The chemical problem at this site was how to grip three different surfaces at once: a helix mixing valines with acidic and hydroxyl side chains, loops with aromatic and proline rings, and a strand offering backbone hydrogen bonds. The target was a DUF4333 domain-containing protein from Mycobacteriaceae, and the binder an antibody Fv. All structures and outcomes here came from computation, not experiment.

Target: MVSGGLSVASLALHAGIAQAQAPTVIPEAAAQTIVDVVSESTGFVPTDVECPSGVDAVVGQQFECAVTGPEGPYTAYMQISKVDGTYVEYQITTRRD

Starting Fv: VH: QVQLVQSGAEVKKPGASVKVSCKASGYTFTDYNINWVRQATGQGLEWMGGMIVSSGITGYAQKFQGRVTMTTNTAISTAYMELSSLRSEDTAVYYCVRGEPLEYLNTNSKIDFPWGQGTLVTVSS VL: QSVLTQPPSASGTPGQRVTISCSGSSSNIGGGTVSWYQQLPGTAPKLLIYSNSKRASGVPDRFSGSKSGTSASLAIGGLQSEDEADYYCAAFDYSGDNNRVFGGGTRLTVL

The predicted pose of the binder on its target:
Amino acid sequence: MVSGGLSVASLALHAGIAQAQAPTVIPEAAAQTIVDVVSESTGFVPTDVECPSGVDAVVGQQFECAVTGPEGPYTAYMQISKVDGTYVEYQITTRRD
Amino acid sequence: QVQLVQSGAEVKKPGASVKVSCKASGYTFTDYNINWVRQATGQGLEWMGGMIVSSGITGYAQKFQGRVTMTTNTAISTAYMELSSLRSEDTAVYYCVRGEPLEYLNTNSKIDFPWGQGTLVTVSS
Amino acid sequence: QSVLTQPPSASGTPGQRVTISCSGSSSNIGGGTVSWYQQLPGTAPKLLIYSNSKRASGVPDRFSGSKSGTSASLAIGGLQSEDEADYYCAAFDYSGDNNRVFGGGTRLTVL
Repeated sequence: MVSGGLSVASLALHAGIAQAQAPTVIPEAAAQTIVDVVSESTGFVPTDVECPSGVDAVVGQQFECAVTGPEGPYTAYMQISKVDGTYVEYQITTRRD
Repeated sequence: QVQLVQSGAEVKKPGASVKVSCKASGYTFTDYNINWVRQATGQGLEWMGGMIVSSGITGYAQKFQGRVTMTTNTAISTAYMELSSLRSEDTAVYYCVRGEPLEYLNTNSKIDFPWGQGTLVTVSS
Repeated sequence: QSVLTQPPSASGTPGQRVTISCSGSSSNIGGGTVSWYQQLPGTAPKLLIYSNSKRASGVPDRFSGSKSGTSASLAIGGLQSEDEADYYCAAFDYSGDNNRVFGGGTRLTVL
């Protein structure tokens, strides 16, 4: 189980006037989740992880992050598996570029 | 059956070196990482470092940098850990442990980190 | 001493629920994930829990893990005599050296 953070792009609670946007994944939090999962599973800490901004935090949402590992570039394929408040879980798979 | 079988116990004098072997079977050796962990008598676990077998890339814990070397012989599916300049506090059981590869990590699968049976290294005068 | 702090001992009786704590910092448990290992007497350690709460292969569901802030907990429900073992928490520490660190271990006695 790994987690990332959420952000809220707009003010909530103005019914019918201002629409609250769905929370988006915080790119740095998703990146840290990848760092933790890779480090725990492989014994090696990635040197850089970059994730996209603007990803809606909804179960089933997919996105890709760029990972720099000891052997060079990899892609982490992310799928959101759980959202509970600011807590997000992912399924993660990786491939060498 | 995945197995990691380590070399037998060793007795060394201070200042010597020891090289522990870890022979892998039941899987494709070059598809995984090998990490090394030790446990002094009556003490907890201590991570020493690891290797990406396919590329030979190593990472060592700072405490052991300069004294530890991790290598492999892929033709016989065997990893090695060599620790030099031994002193009495290096007396411990040394374990090899298989780690997941970065290239094909998949968190949908349950993870298992197979451990070797351990190798006792005793350092005494 | 150990970067991660565990009580040196714990005890329980068969059928009870026991918890073992693991205290760290923002540079390890607080910023990352926790794993737990069981070491039965005379054997190599075995992974019980990874990624805070996921059970490794073959681990019964009476073992569970959790994390809150900079602390983690291993819970063992329905305690059995074969659970008598040493238990270690582990995490990566991201301050400086990026090393995997272990707790000092908790000796669990089943009374």

Numbering is sequential along each chain. Binder residues carry VH or VL, and the rest are the target's. Initially, CDR-H3 reached from the helix at V38 and S41 to the strand at Q91 through R96. CDR-H2 covered F44, P70 and E71, while VL lay along the helix and adjoining loop.

## Design 1: VH L102->F

This variant showed essentially no change in predicted affinity. The leucine had rested against V38 and Y74, its backbone hydrogen-bonded to T94. Phenylalanine kept all that and also reached T42, F44, P46, V67, G69 and P70. This largely nonpolar pocket apparently had room for a ring, but filling it brought no advantage, so leucine stayed.

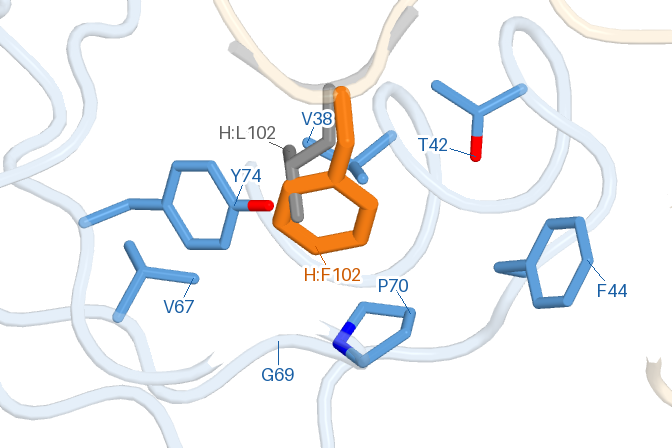
VH L102->F near V38, F44, P70 and Y74, with the old side chain gray, the new one orange and target residues blue. Throughout, dashed lines are the polar contacts of just the one model drawn; a bond that most other predictions lack is treated as absent in the text.

## Design 2: VH L102->S

With serine here, predicted association was strongly disfavored relative to the running best. The complex could not be modelled reliably, leaving the new contacts unknown. Since leucine and phenylalanine both served, a small polar group probably offered V38 and Y74 too little hydrophobic surface.

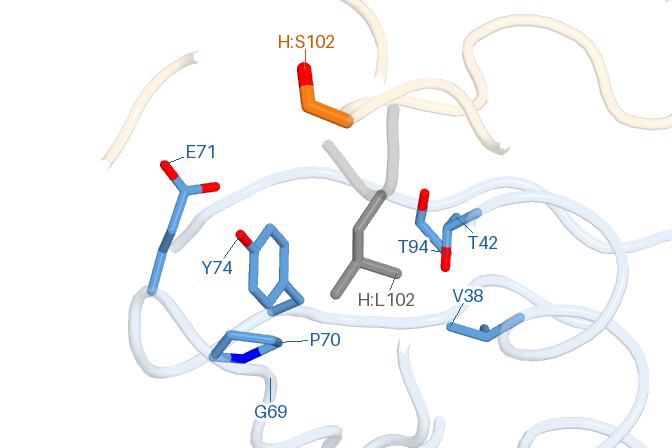
VH L102->S laid onto the earlier pose, near V38, Y74 and T94.

## Design 3: VH I57->F

According to the model, this edit likely diminished binding greatly. Isoleucine had leaned on P70 and E71, and the variant had no dependable placement. A rigid ring may have fitted poorly against that loop despite being hydrophobic too.

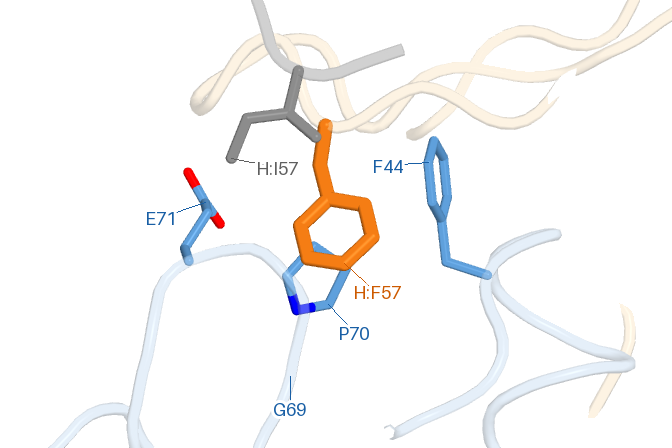
VH I57->F laid onto the earlier pose, near F44, P70 and E71.

## Design 4: VH L102->I and VH N108->P

The computed call on this pair was far worse, with no trustworthy structure. Isoleucine moved the side-chain branch beside V38 and Y74, while proline constrained the backbone and replaced a residue hydrogen-bonded to Q91. Either could have been responsible.

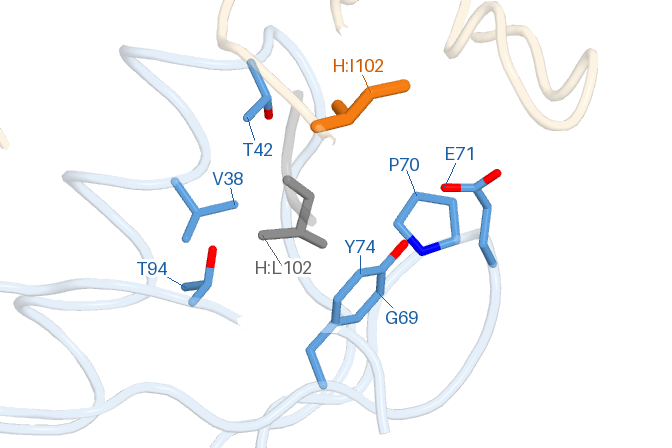
VH L102->I laid onto the earlier pose, near V38, Y74 and T94.

## Design 5: VH I52->F and VH L105->V

This variant showed a large loss in predicted affinity. VH I52 had contacted F44, P70 and E71, and VH L105 had sat against V38, S41 and T94, pairing its backbone with that of T94. The new arrangement was too uncertain to interpret, and this design alone could not separate the edits.

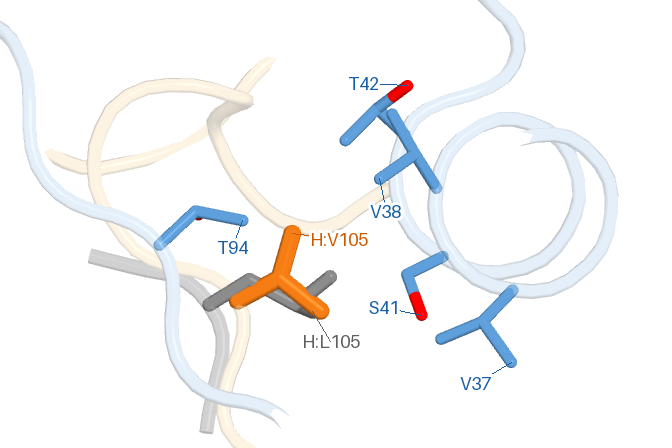
VH L105->V near V37, V38, S41 and T94.

## Design 6: VH G99->Y

With this tyrosine, predicted association was favored over the running best. Glycine had only grazed S41, whereas tyrosine covered S41, T42 and G43 at the helix's end. VL R100 also gained a hydrogen bond to the S39 backbone. The ring plausibly filled space that glycine had left empty, and the edit was carried forward.

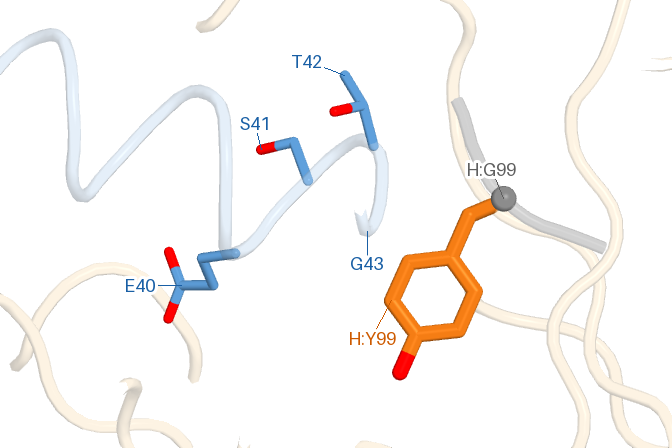
VH G99->Y near E40, S41, T42 and G43.

## Design 7: VL V34->I

The model suggested no real effect on binding from this edit. Both residues only brushed E40, so the added carbon apparently had little to engage. Elsewhere, VH E103 came close to the similarly charged E71. Valine was retained.

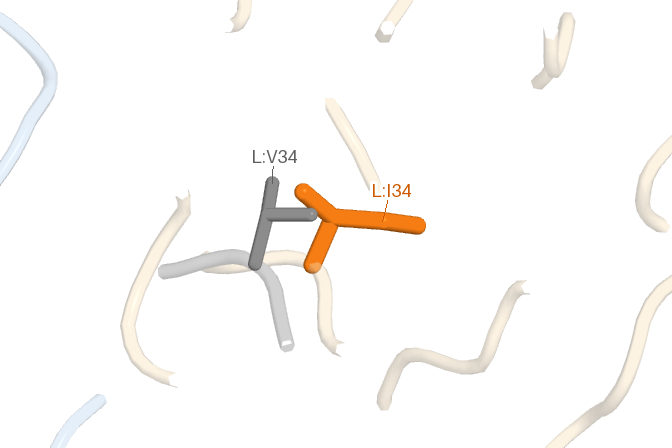
VL V34->I, with no target residue close enough to draw.

## Design 8: VH E103->D

The computed call on the shorter acid was no appreciable difference. Aspartate preserved glutamate's contact with R96 and added a hydrogen bond to its backbone. Such a bond may merely replace one to water. The running best was unchanged.

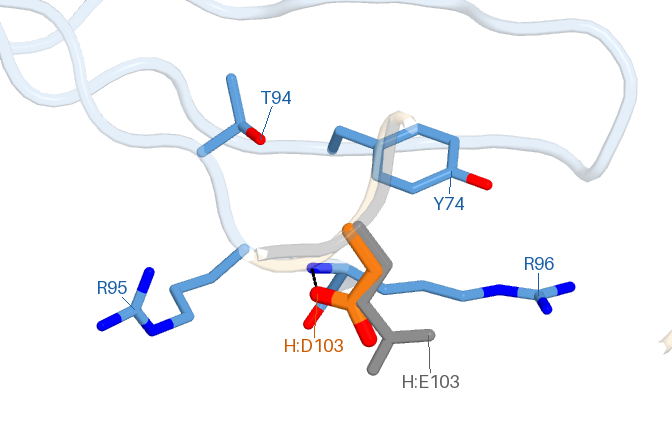
VH E103->D near Y74, T94, R95 and R96.

## Design 9: VH S55->K and VL F92->I

This variant left predicted affinity about where it was. Lysine still touched E71 but lost serine's hydrogen bond to it and approached the positive R96. VL F92 had spanned S39, E40, G43 and V45, of which isoleucine kept only S39. Although VH E103 gained contact with Y74, the contacts did not explain why these losses were tolerated. Neither edit was kept.

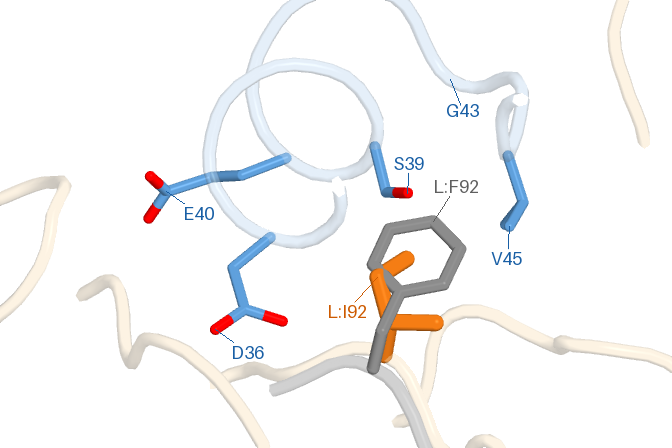
VL F92->I near S39, E40, G43 and V45.

## Design 10: VH L102->V and VH Y104->I

For the binder carrying both, modelled association was heavily disfavored relative to the running best. Valine retained Y74 and the backbone bond to T94 but exchanged V38 for T42. Isoleucine gave up tyrosine's contact with R95 and scarcely reached T94, while VH N106 lost T93. CDR-H3 seemed to loosen on both helix and strand, though neither edit could be blamed alone.

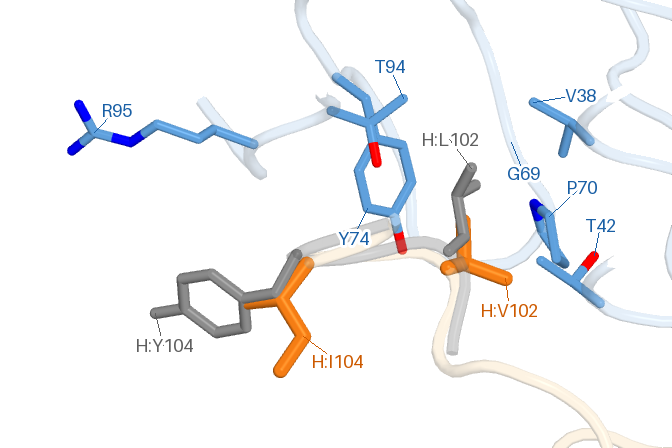
VH L102->V and VH Y104->I near V38, Y74, T94 and R95.

## Design 11: VH I57->R and VH L105->G

From what the model said, this pair likely diminished binding. Arginine stayed against P70 and hydrogen-bonded to its backbone, but lost E71. Glycine held none of leucine's contacts with V38, S41 and T94. VH L102 also shifted from V38 to T42 and P70, and VH T107 lost its hydrogen bonds to I92. Replacing an anchor with flexible glycine may have unsettled CDR-H3, although arginine could have contributed.

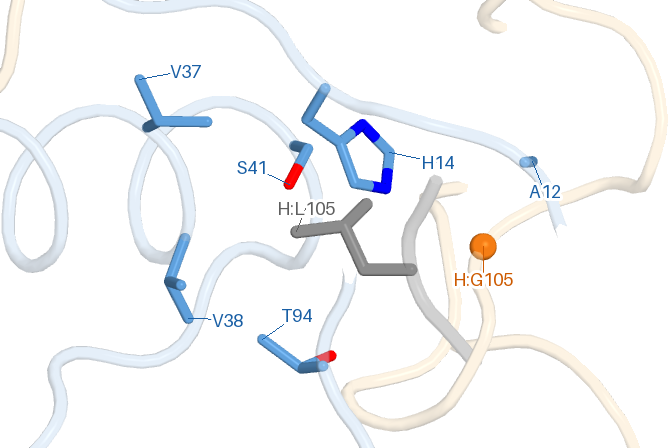
VH L105->G near V37, V38, S41 and T94.

## Design 12: VL R100->L

The computed call here was far better. Arginine had hydrogen-bonded to the backbones of S39 and E40, yet leucine made no lasting target contact. VH I111 newly touched S41, which hardly explained so large a gain. Perhaps stripping water from arginine's charge had cost more than its bonds repaid, or leucine let neighboring loops settle. The edit joined VH Y99 in the running best.

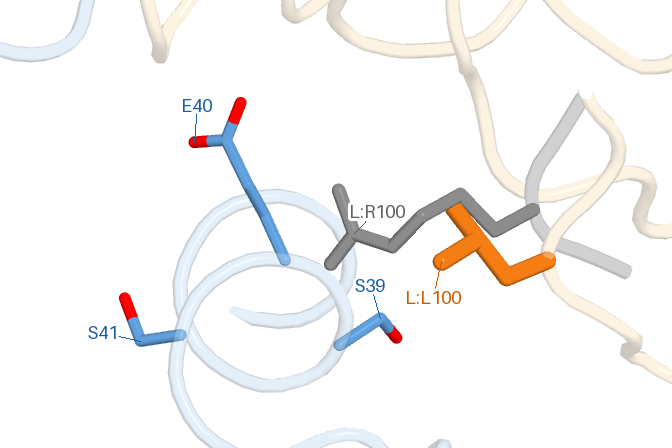
VL R100->L near S39, E40 and S41.

## Design 13: VH I52->F

Alone, this edit produced no clear change in predicted affinity. The ring kept F44, P70 and E71 and added T42. VH W47 gained F44 and VH T107 gained V37, but VH L105 lost a contact it had acquired with T42, and VL Y94 lost its hydrogen bond to D36. The edit was not kept. Its tolerance cast suspicion on VH L105->V in design 5, although the background had since changed.

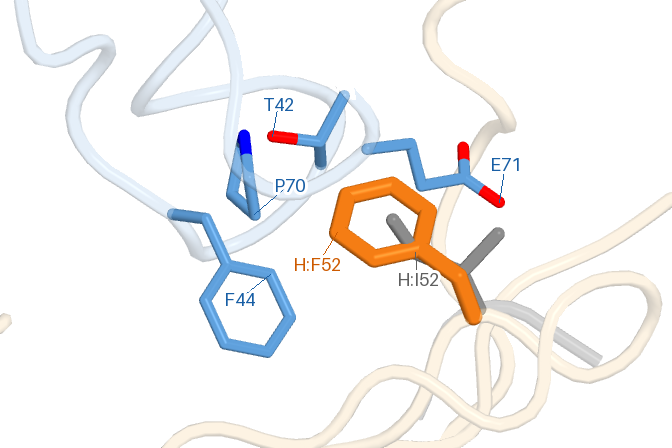
VH I52->F near T42, F44, P70 and E71.

## Design 14: VH L102->K and VH L105->F

With these edits, predicted association was sharply disfavored relative to the running best. Lysine kept Y74 but traded V38 for P70. Phenylalanine held V38 and T42 and reached V37, but lost leucine's packing against S41 and T94 and one hydrogen bond to T94. VH N106 also lost T93. A charge in a nonpolar pocket and a bulky ring beside the strand were both plausible causes.

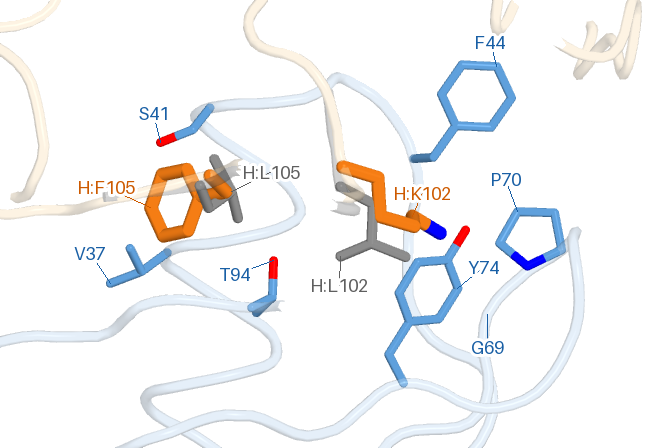
VH L102->K and VH L105->F near V37, S41, P70, Y74 and T94.

## Design 15: VH I57->V and VL S51->G

According to the model, this pair likely left binding unchanged. Valine preserved isoleucine's contacts with P70 and E71, consistent with a compact aliphatic group sufficing there. Glycine lost serine's side-chain hydrogen bond to E40 but kept the backbone one, and VH L105 lost T42. Neither edit went forward.

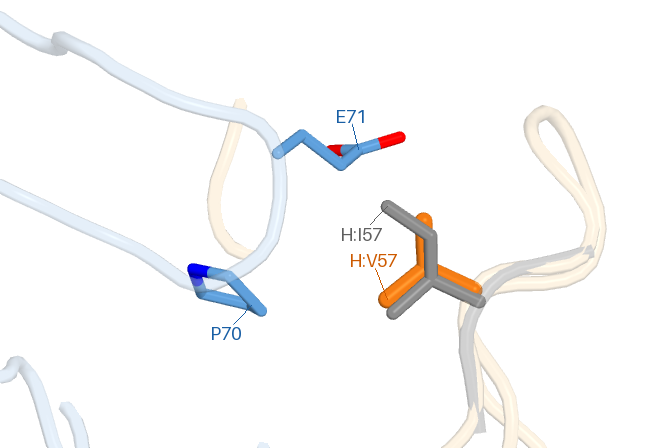
VH I57->V near P70 and E71.

## Design 16: VH E103->D and VL F92->W

The computed call on this combination was better, and both edits were kept. VH E103 by then touched Y74, R95 and R96; aspartate retained only R96, adding a hydrogen bond to its backbone. Tryptophan kept phenylalanine's contacts with S39, G43 and V45, lost E40, and hydrogen-bonded to the S39 backbone, presumably through its indole NH. VH L102 gained packing against T94, while VH L105 lost T42. Aspartate's neutrality in design 8 pointed toward tryptophan, but that background differed and tryptophan was never tried alone.

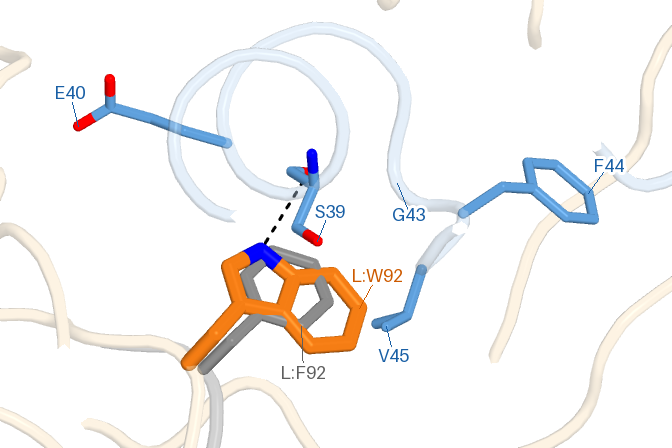
VL F92->W near S39, E40, G43 and V45.

## The overall best and what the site favored

Design 16 was the overall best, predicted to bind far better than the start. It carried VH G99->Y, VH E103->D, VL F92->W and VL R100->L.

Final Fv: VH: QVQLVQSGAEVKKPGASVKVSCKASGYTFTDYNINWVRQATGQGLEWMGGMIVSSGITGYAQKFQGRVTMTTNTAISTAYMELSSLRSEDTAVYYCVRYEPLDYLNTNSKIDFPWGQGTLVTVSS VL: QSVLTQPPSASGTPGQRVTISCSGSSSNIGGGTVSWYQQLPGTAPKLLIYSNSKRASGVPDRFSGSKSGTSASLAIGGLQSEDEADYYCAAWDYSGDNNLVFGGGTRLTVL

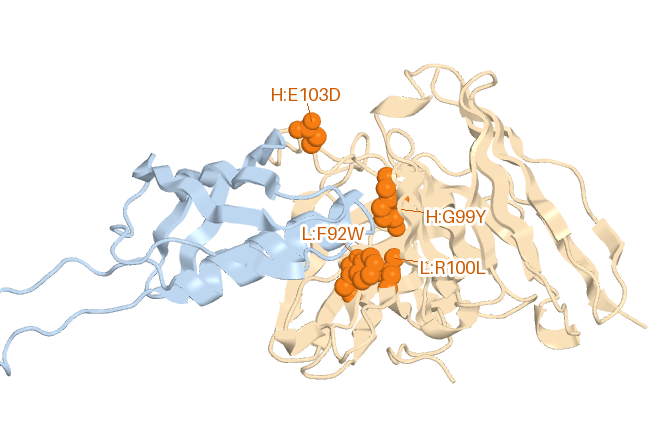
The whole final complex, with the target pale blue, the binder pale orange and side chains differing from the start as orange spheres.

The predictions favored a CDR-H3 that joined hydrophobic packing around V38 and Y74 to backbone hydrogen bonds with I92 and T94. That meant leucine or phenylalanine at VH 102 and leucine at VH 105. At the helix's end they favored tyrosine at VH 99, leucine over arginine at VL 100, and tryptophan at VL 92 when accompanied by aspartate at VH 103 beside the strand. Against P70 and E71, VH 57 suited isoleucine or valine, while VH 52 also accepted a ring.

The clearest things to avoid were serine at VH 102 and phenylalanine at VH 57. Every design that replaced VH L105, or put a beta-branched or charged residue at VH 102, was also predicted to bind worse, though each carried a second edit. Extra contacts alone were a poor guide: the predictions favored preserving the two hydrophobic anchors while refining the fit around S39 through G43.